The target is a GP-PDE domain-containing protein from Bacillota.

Target sequence: MIVMAHRGYSNKAPENTMAAFELALKVGSDGIELDVHLSKDGKVAVIHDNNLDRTTSGTGPVGNLTMAELKELDAGSWFSPEFKGERLPTLREVLELIKDHDVLLNVETKMALGFEQLNQEVASLLDEYAMWERTIISSFNHYALVHFKQIRPQARTGILYNCGMVNPWEYAKGIDASALHANHRTIIPELVAAAQQNGMMVNVWTVDAAADIERVKLASVDGIITNVPERVRGLQ

Starting minibinder: GKIPVKVNIYIDDEGEINLNFKATYKGKEYGKQKRYYPNDKEETKGKSLEDYIKDVIKEVAKKVKPDADESDVDATVELKEN

The two are predicted to dock like this:
């Protein structure tokens, strides 16, 4: 079972920062998951929300600032004072970090409008770092996944979804996706087995509670996306 | 005066409940993030969101004023849009 650190080791370090990613690697996570947006000048910024307010010293839309302006913001103090001075990463910086580690990468694209440009910039970086074999692209915007496959047929994609879907592997196959990235509450062992028999990986999110970790392990999911990678490993 | 403690509640597109706490007192500041798990009684110690927030407010206030009690705190709780 693959253990993916959700936005890095986000239970112990500020989400979507180099500190969270470094800690995830240090504790032996099988991979990292992160969220990407475009800055005003078209750089790939690593941040979850459309707005800066929750996880940085800034306010307003991410897309209103250049990457240089985004780099001026404190991305750690919201989590705790010991992380004061953490900065928003670029995807390039994360790729530089992990290129020498044997870990998997899940890139979640967040944009409803402008997803084509975001996809192109992400794809160019994955080309540059030769990361296609180690990377899966996920999104709640399944139009963005279709577009990603159009510009890079070799890309593996995972559909994010929050609802109970009937035979979700048929829908995923129809858009050439490789994985179901399901809310863990929507899966049961029979669904997981059927999806796997139909060639789909089943990765579930966000699984932090001990009872939920046990339940999805017993369902034989392929991967767990978690804020608490050490807890998941300790329960294996 | 009282210790102002600001609590922002964020519920993201994945359904995670994130709580950002910030206390300020006489030039000291302290911030803390917590996640609230409504369906995990071990993690919440069986507490409601309200009671969990009240407990963390007390903890955070003591970081800027170690002898603080509930009567020393002026808390503002707000549900934020992402």
């Amino acid at each position: 079972m693959i253990v993916m650190a959700h936005r890095g080791y986000s239970n112990k370090a500020p989400e979507n920062t180099m500190a969270a990613f470094e800690l995830a690697l240090k504790v032996g996570s099988d991979g990292i998951e992160l969220d990407v947006h475009l800055s005003k000048d078209g750089k790939v910024a690593v941040i979850h929300d459309n707005n800066l307010d929750r996880t940085t010293s800034g306010t307003g839309p991410v897309g209103n600032l250049t990457m240089a302006e985004l780099k001026e913001l404190d991305a750690g103090s919201w989590f705790s004072p010991e992380f004061k001075g953490e900065r928003l990463p670029t995807l390039r910086e994360v790729l530089e970090l992990i290129k020498d580690h044997d870990v998997l990468l899940n890139v979640e694209t967040k944009m409803a409008l402008g997803f084509e440009q975001l996809n192109q910039e992400v794809a160019s970086l994955l080309d540059e770092y030769a990361m296609w074999e180690r990377t899966i692209i996920s999104s709640f915007n399944h139009y963005a996944l279709v577009h990603f496959k159009q510009i890079r047929p070799q890309a593996r994609t995972g559909i994010l979804y929050n609802c109970g879907m009937v035979n979700p592997w048929e829908y995923a196959k129809g858009i050439d996706a490789s994985a179901l990235h399901a809310n863990h509450r929507t899966i049961i062992p029979e669904l997981v087995a059927a999806a796997q028999q139909n060639g789909m990986m089943v990765n579930v999110w966000t699984v932090d509670a001990a009872a939920d970790i046990e339940r999805v392990k017993l369902a034989s999911v392929d991967g767990i996306i978690t804020n608490v990678p050490e807890r998941v490993r300790g329960l294996q | 005066g009282k210790i102002p403690v600001k609590v922002n509640i964020y519920i993201d597109d994945e359904g995670e409940i994130n709580l950002n706490f910030k206390a300020t007192y006489k030039g000291k500041e302290y911030g803390k993030q917590k996640r609230y798990y409504p369906n995990d009684k071990e993690e919440t110690k069986g507490k409601s969101l309200e009671d969990y927030i009240k407990d963390v407010i007390k903890e955070v206030a003591k970081k800027v004023k170690p002898d603080a009690d509930e009567s020393d705190v002026d808390a503002t709780v707000e549900l934020k849009e992402n």

Every structure and binding outcome here is computed, and none is measured.

## Step 1: E14->N, K32->L

Binder E14 forms a salt bridge with target R7, hydrogen-bonds to H6 and rests against F140 and W205, while binder K32 grazes target W78 and F79. Is E14->N with K32->L a downgrade from the parent sequence, the best design so far?

Yes, a large predicted downgrade, with no reliable binding pose. Shorter, neutral asparagine cannot keep the salt bridge, a plausible cause, though L32 may contribute.

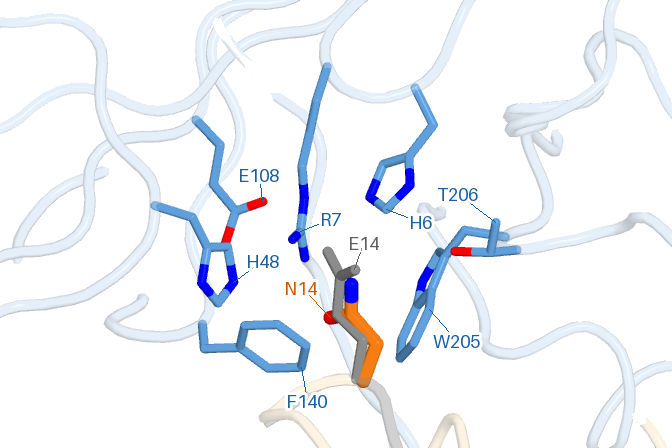
E14->N near target H6, R7 and W205, with the old side chain gray, the new one orange and target residues blue. Here and below, any dashes link polar atoms that lie close in one sampled model; a bond that most other predictions lack is treated as absent in the text.

## Step 2: Y10->W, N82->D

Binder Y10 lies against target R54, and binder N82 contacts target D49 and N51. Does binding survive Y10->W and N82->D intact?

No, predicted binding weakens, and the binder's placement becomes uncertain. Tryptophan may be too bulky, or the new aspartate may repel target D49.

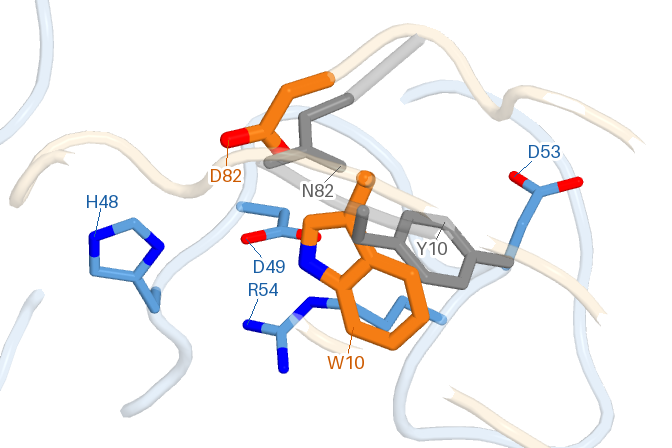
Y10->W and N82->D, laid onto the earlier pose, near target D49 and R54.

## Step 3: Y10->K, G31->Q, N39->Q

Binder Y10 meets target R54, while binder G31 and N39 brush the target's S77–P81 loop and R185, respectively. What should we expect from Y10->K, G31->Q and N39->Q?

The predicted result is much weaker binding, and no convincing pose emerges. Lysine could repel target R54 and glutamine could crowd the loop, but the effects cannot be separated.

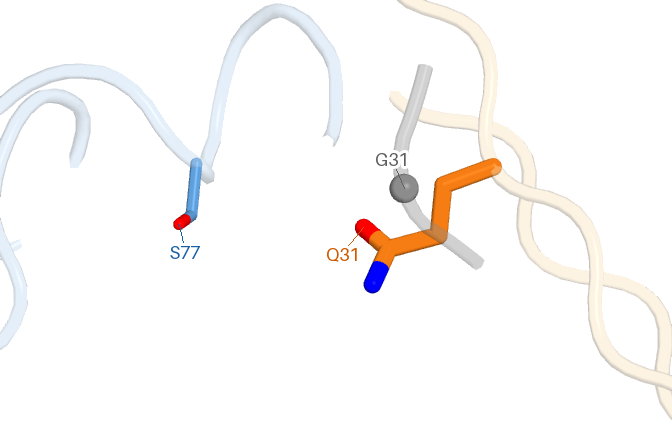
G31->Q beside target S77.

## Step 4: E16->Q, Q33->M

Binder E16 hydrogen-bonds to target N227 but sits near the similarly charged D208. Binder Q33 lies against target W78 and F79. Do E16->Q and Q33->M amount to a downgrade?

No, a predicted upgrade, and both enter the parent sequence. Binder Q16 touches target T206 and hydrogen-bonds to D208, while binder M33 keeps the aromatic contacts and a backbone hydrogen bond to target F79. Removing a repulsive charge may help, as may placing a greasier side chain against the rings.

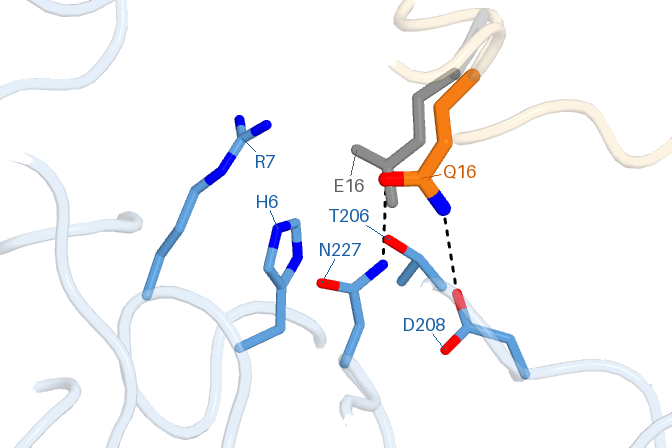
E16->Q among target T206, D208 and N227.

## Step 5: D13->Y, Q16->T

Binder D13 pairs with target K110 and hydrogen-bonds to H48, and binder Q16 contacts target T206 and D208. Does binding hold up under D13->Y and Q16->T?

No, it is predicted to weaken. Binder Y13 settles against target H48 and W205, binder T16 has no lasting contact, and the pose shifts. Binder D12 and E14 lose their salt bridges to target R7, suggesting that the disruption spreads to neighbors.

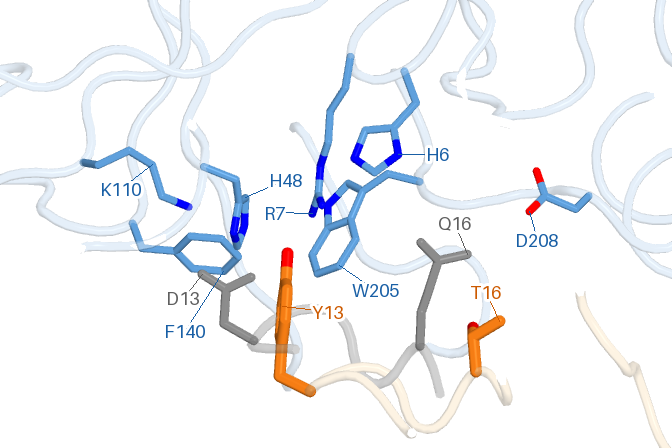
D13->Y and Q16->T near target H48, K110, W205 and D208.

## Step 6: N18->Q, D40->S

Binder N18 skims target R54, and the binder's loop residue D40 rests on target A209. What is the expected result of N18->Q with D40->S?

Predicted binding drops sharply, with no dependable pose. The modest original contacts do not explain so large a loss.

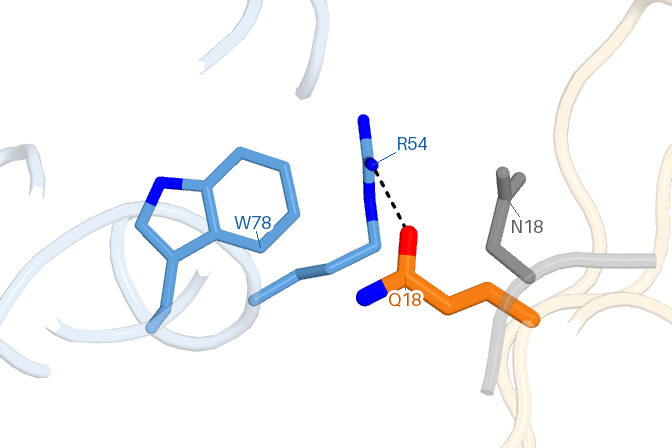
N18->Q near target R54 and W78.

## Step 7: D40->S, K65->R

Binder D40 touches target A209, whereas binder K65 has no regular partner on the target. Should D40->S with K65->R count as a downgrade?

Yes, a large one in the prediction, which again cannot place the binder confidently. Two losses sharing D40->S point toward that mutation, perhaps because aspartate helps shape its loop.

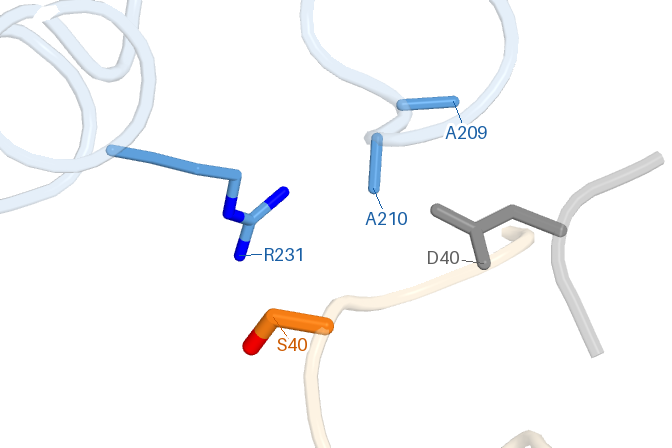
D40->S, laid onto the earlier pose, near target A209 and R231.

## Step 8: Q16->E, G31->A, M33->E

Binder Q16 hydrogen-bonds to target D208, binder G31 skirts the target's S77–P81 loop, and binder M33 leans on target W78 and F79. Does binding survive Q16->E, G31->A and M33->E?

No, predicted binding falls steeply. Binder E16 makes only glancing contacts, A31 makes no consistent ones, and E33 keeps target W78 but loses F79. Negative charges probably suit neither the acidic neighborhood of target D208 nor the aromatic patch, and alanine may add crowding.

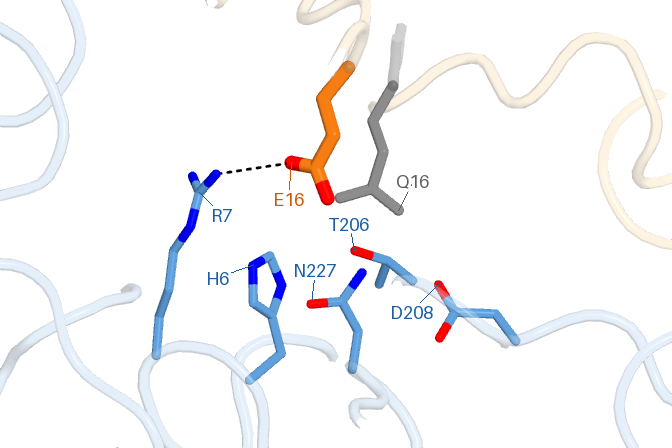
Q16->E near target T206, D208 and N227.

## Step 9: G31->D, D40->Y

Binder G31 borders the target's S77–P81 loop, and binder D40 meets target A209. What is likely to follow from G31->D and D40->Y?

Binding is predicted to be far weaker, with the pose left unresolved. Both mutations add bulk where there may be little room, and either could be responsible.

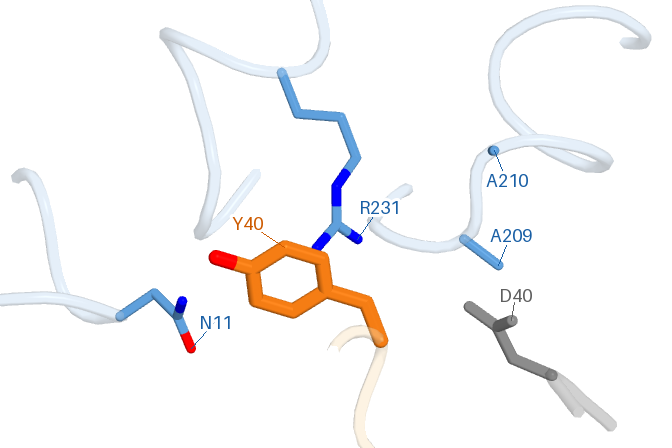
D40->Y, laid onto the earlier pose, near target N11, A209 and R231.

## Step 10: E14->D, R35->I, N82->D

Binder E14 pairs with target R7, binder R35 contacts target S10 and N227, and binder N82 sits against target D49. Is combining E14->D, R35->I and N82->D a downgrade?

Yes, a severe predicted downgrade, without a trustworthy pose. Aspartate keeps the charge at position 14 but is one carbon shorter, so reach may matter. The other two mutations could also account for the loss.

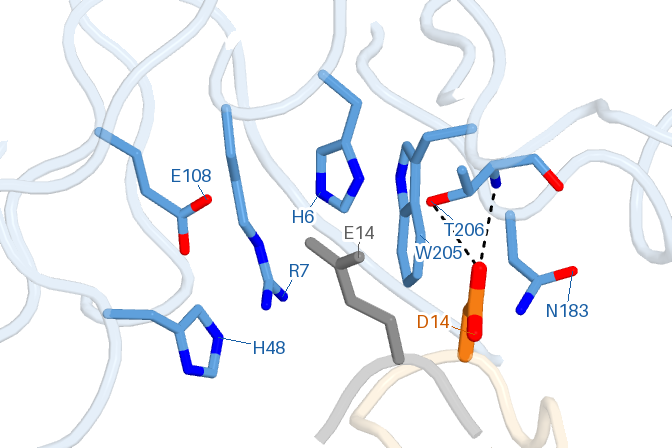
E14->D near target H6, R7 and W205.

## Step 11: L19->I, N39->D, A75->S

In the parent sequence, the binder's strand residues L19 and A75 and its loop residue N39 make no persistent target contact. Does binding come through L19->I, N39->D and A75->S intact?

Yes, and it is predicted to improve, so all three carry forward. Binder D39 gains a salt bridge with target R185, while binder D12 and E14 regain contact with target H48 and F140, respectively. The new charge pair is the most visible explanation, though the strand mutations may help through the fold.

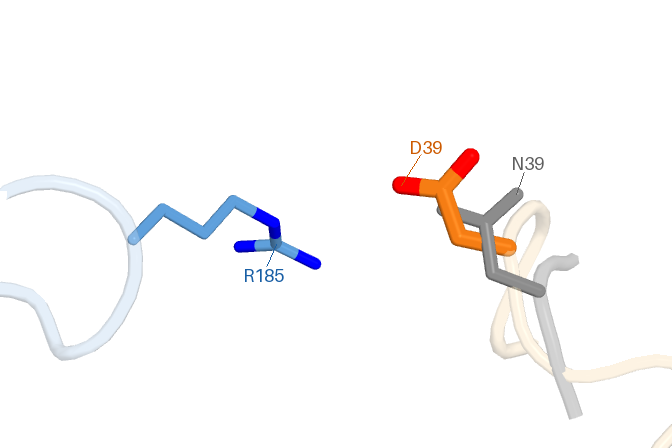
N39->D beside target R185.

## Step 12: E14->W, Y30->V

Binder E14 bonds with target H6, R7 and T206, and binder Y30 rests on target P81. What should we expect from E14->W and Y30->V?

Binding is expected to diminish greatly. Binder W14 lies against target F140, N162 and W205, and binder V30 still reaches target P81. However, the glutamate's bonds disappear, along with those from binder D12 to target R7 and binder D13 to target H48. Aromatic packing seems a poor substitute for this polar network.

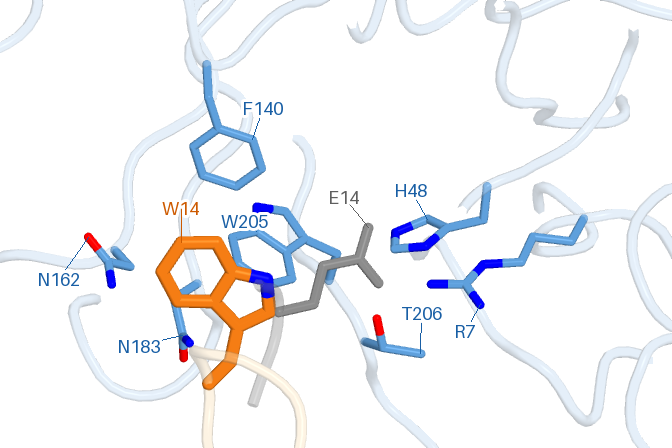
E14->W among target R7, F140, N162 and W205.

## Step 13: G15->M, K41->P

Neither G15, on the binder's second strand, nor K41, in a binder loop, consistently touches the target. Is G15->M with K41->P a downgrade?

No, a predicted upgrade, and both join the parent sequence. Binder M15 just brushes target N162, binder P41 has no steady partner, and binder N82 gains backbone hydrogen bonding to target N51. Proline might stiffen its loop, but the mutated residues' own contacts explain little.

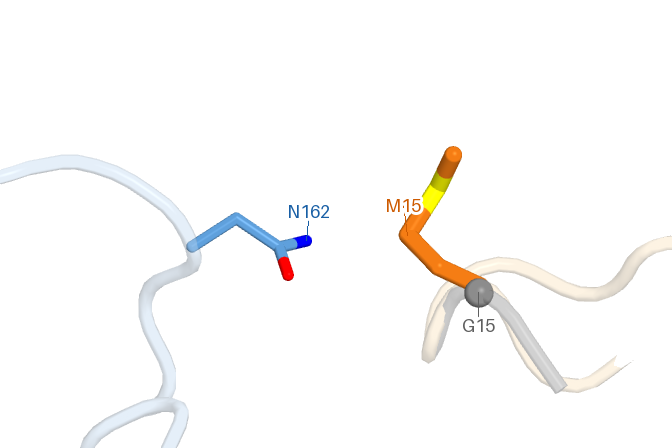
G15->M beside target N162.

## Step 14: N18->S, K65->R

Binder N18 lightly touches target R54, and binder K65 has no stable target contact. Does binding withstand N18->S and K65->R?

Yes, predicted binding is about the same, and the parent sequence stays. Binder S18 and R65 behave like their predecessors, though binder N82 loses a backbone bond to target N51. Tolerance of K65->R here strengthens the suspicion that D40->S drives the loss in step 7.

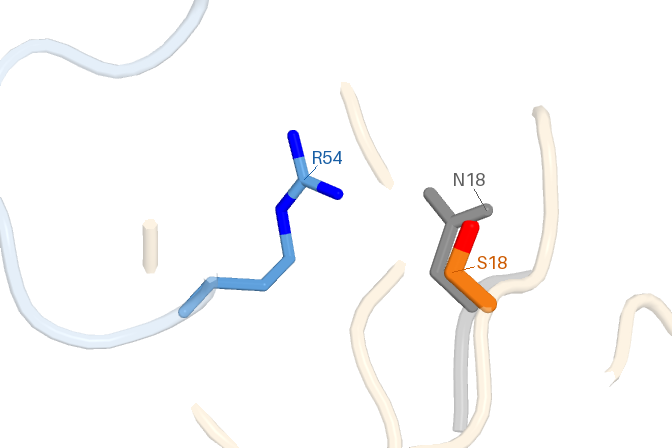
N18->S beside target R54.

## Step 15: G31->P, R35->Q

On the binder's third strand, G31 grazes the target's S77–P81 loop and R35 lies against target N227. What is the expected outcome of G31->P and R35->Q?

Predicted binding diminishes, even though binder P31 contacts target S80 and P81 and binder Q35 hydrogen-bonds to target N227. Proline lacks a backbone NH and may distort the strand, or the arginine's charge may be missed.

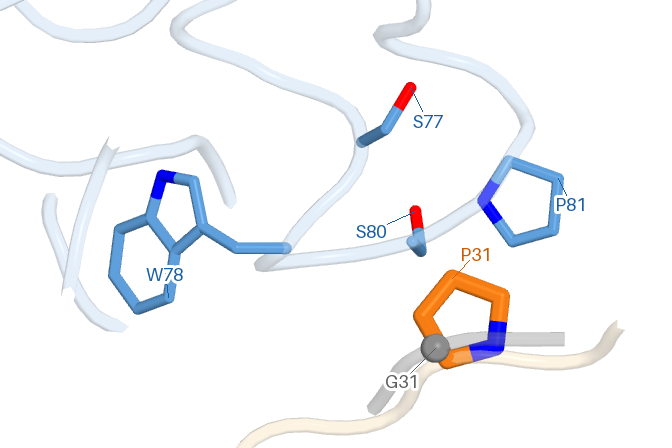
G31->P near target S77, W78, S80 and P81.

## What the target wants

The best design comes from step 13 and carries G15->M, E16->Q, L19->I, Q33->M, N39->D, K41->P and A75->S. It is predicted to bind far better than the start, with a confidently modelled interface.

Final sequence: GKIPVKVNIYIDDEMQININFKATYKGKEYGKMKRYYPDDPEETKGKSLEDYIKDVIKEVAKKVKPDADESDVDSTVELKEN

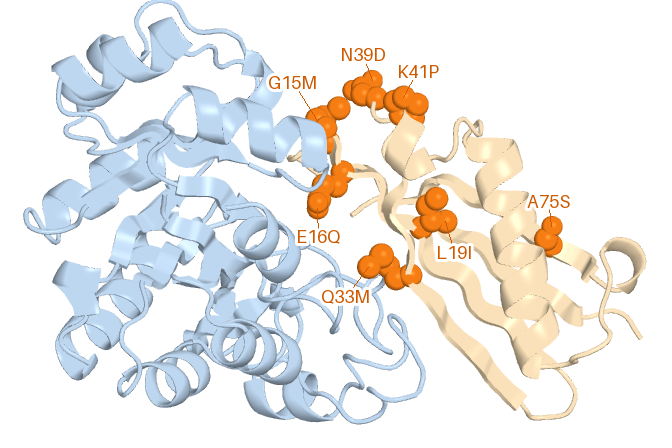
The final complex, with the target pale blue, the binder pale orange and side chains that differ from the start as orange spheres.

The predictions favor an acidic cluster at binder D12, D13 and E14, engaging target H6, R7, H48 and K110. Glutamate appears to supply both charge and reach at position 14, despite acidic target neighbors. Binder Y10 and Y30 provide aromatic packing against target R54 and P81, while the unvaried binder N20, Y37 and E43 bond with target R54, D208 and R231, respectively.

The improved designs add neutral glutamine at binder position 16 near target D208 and N227, methionine at 33 against target W78 and F79, and aspartate at 39 opposite target R185. Each arrives with other mutations, so individual credit is tentative.

With the same caution, the predictions favor keeping binder G31, R35, D40 and N82. They argue against replacing the acidic cluster's side chains with aromatic rings, and against adding negative charge beside target D49, D208 or the W78–F79 patch.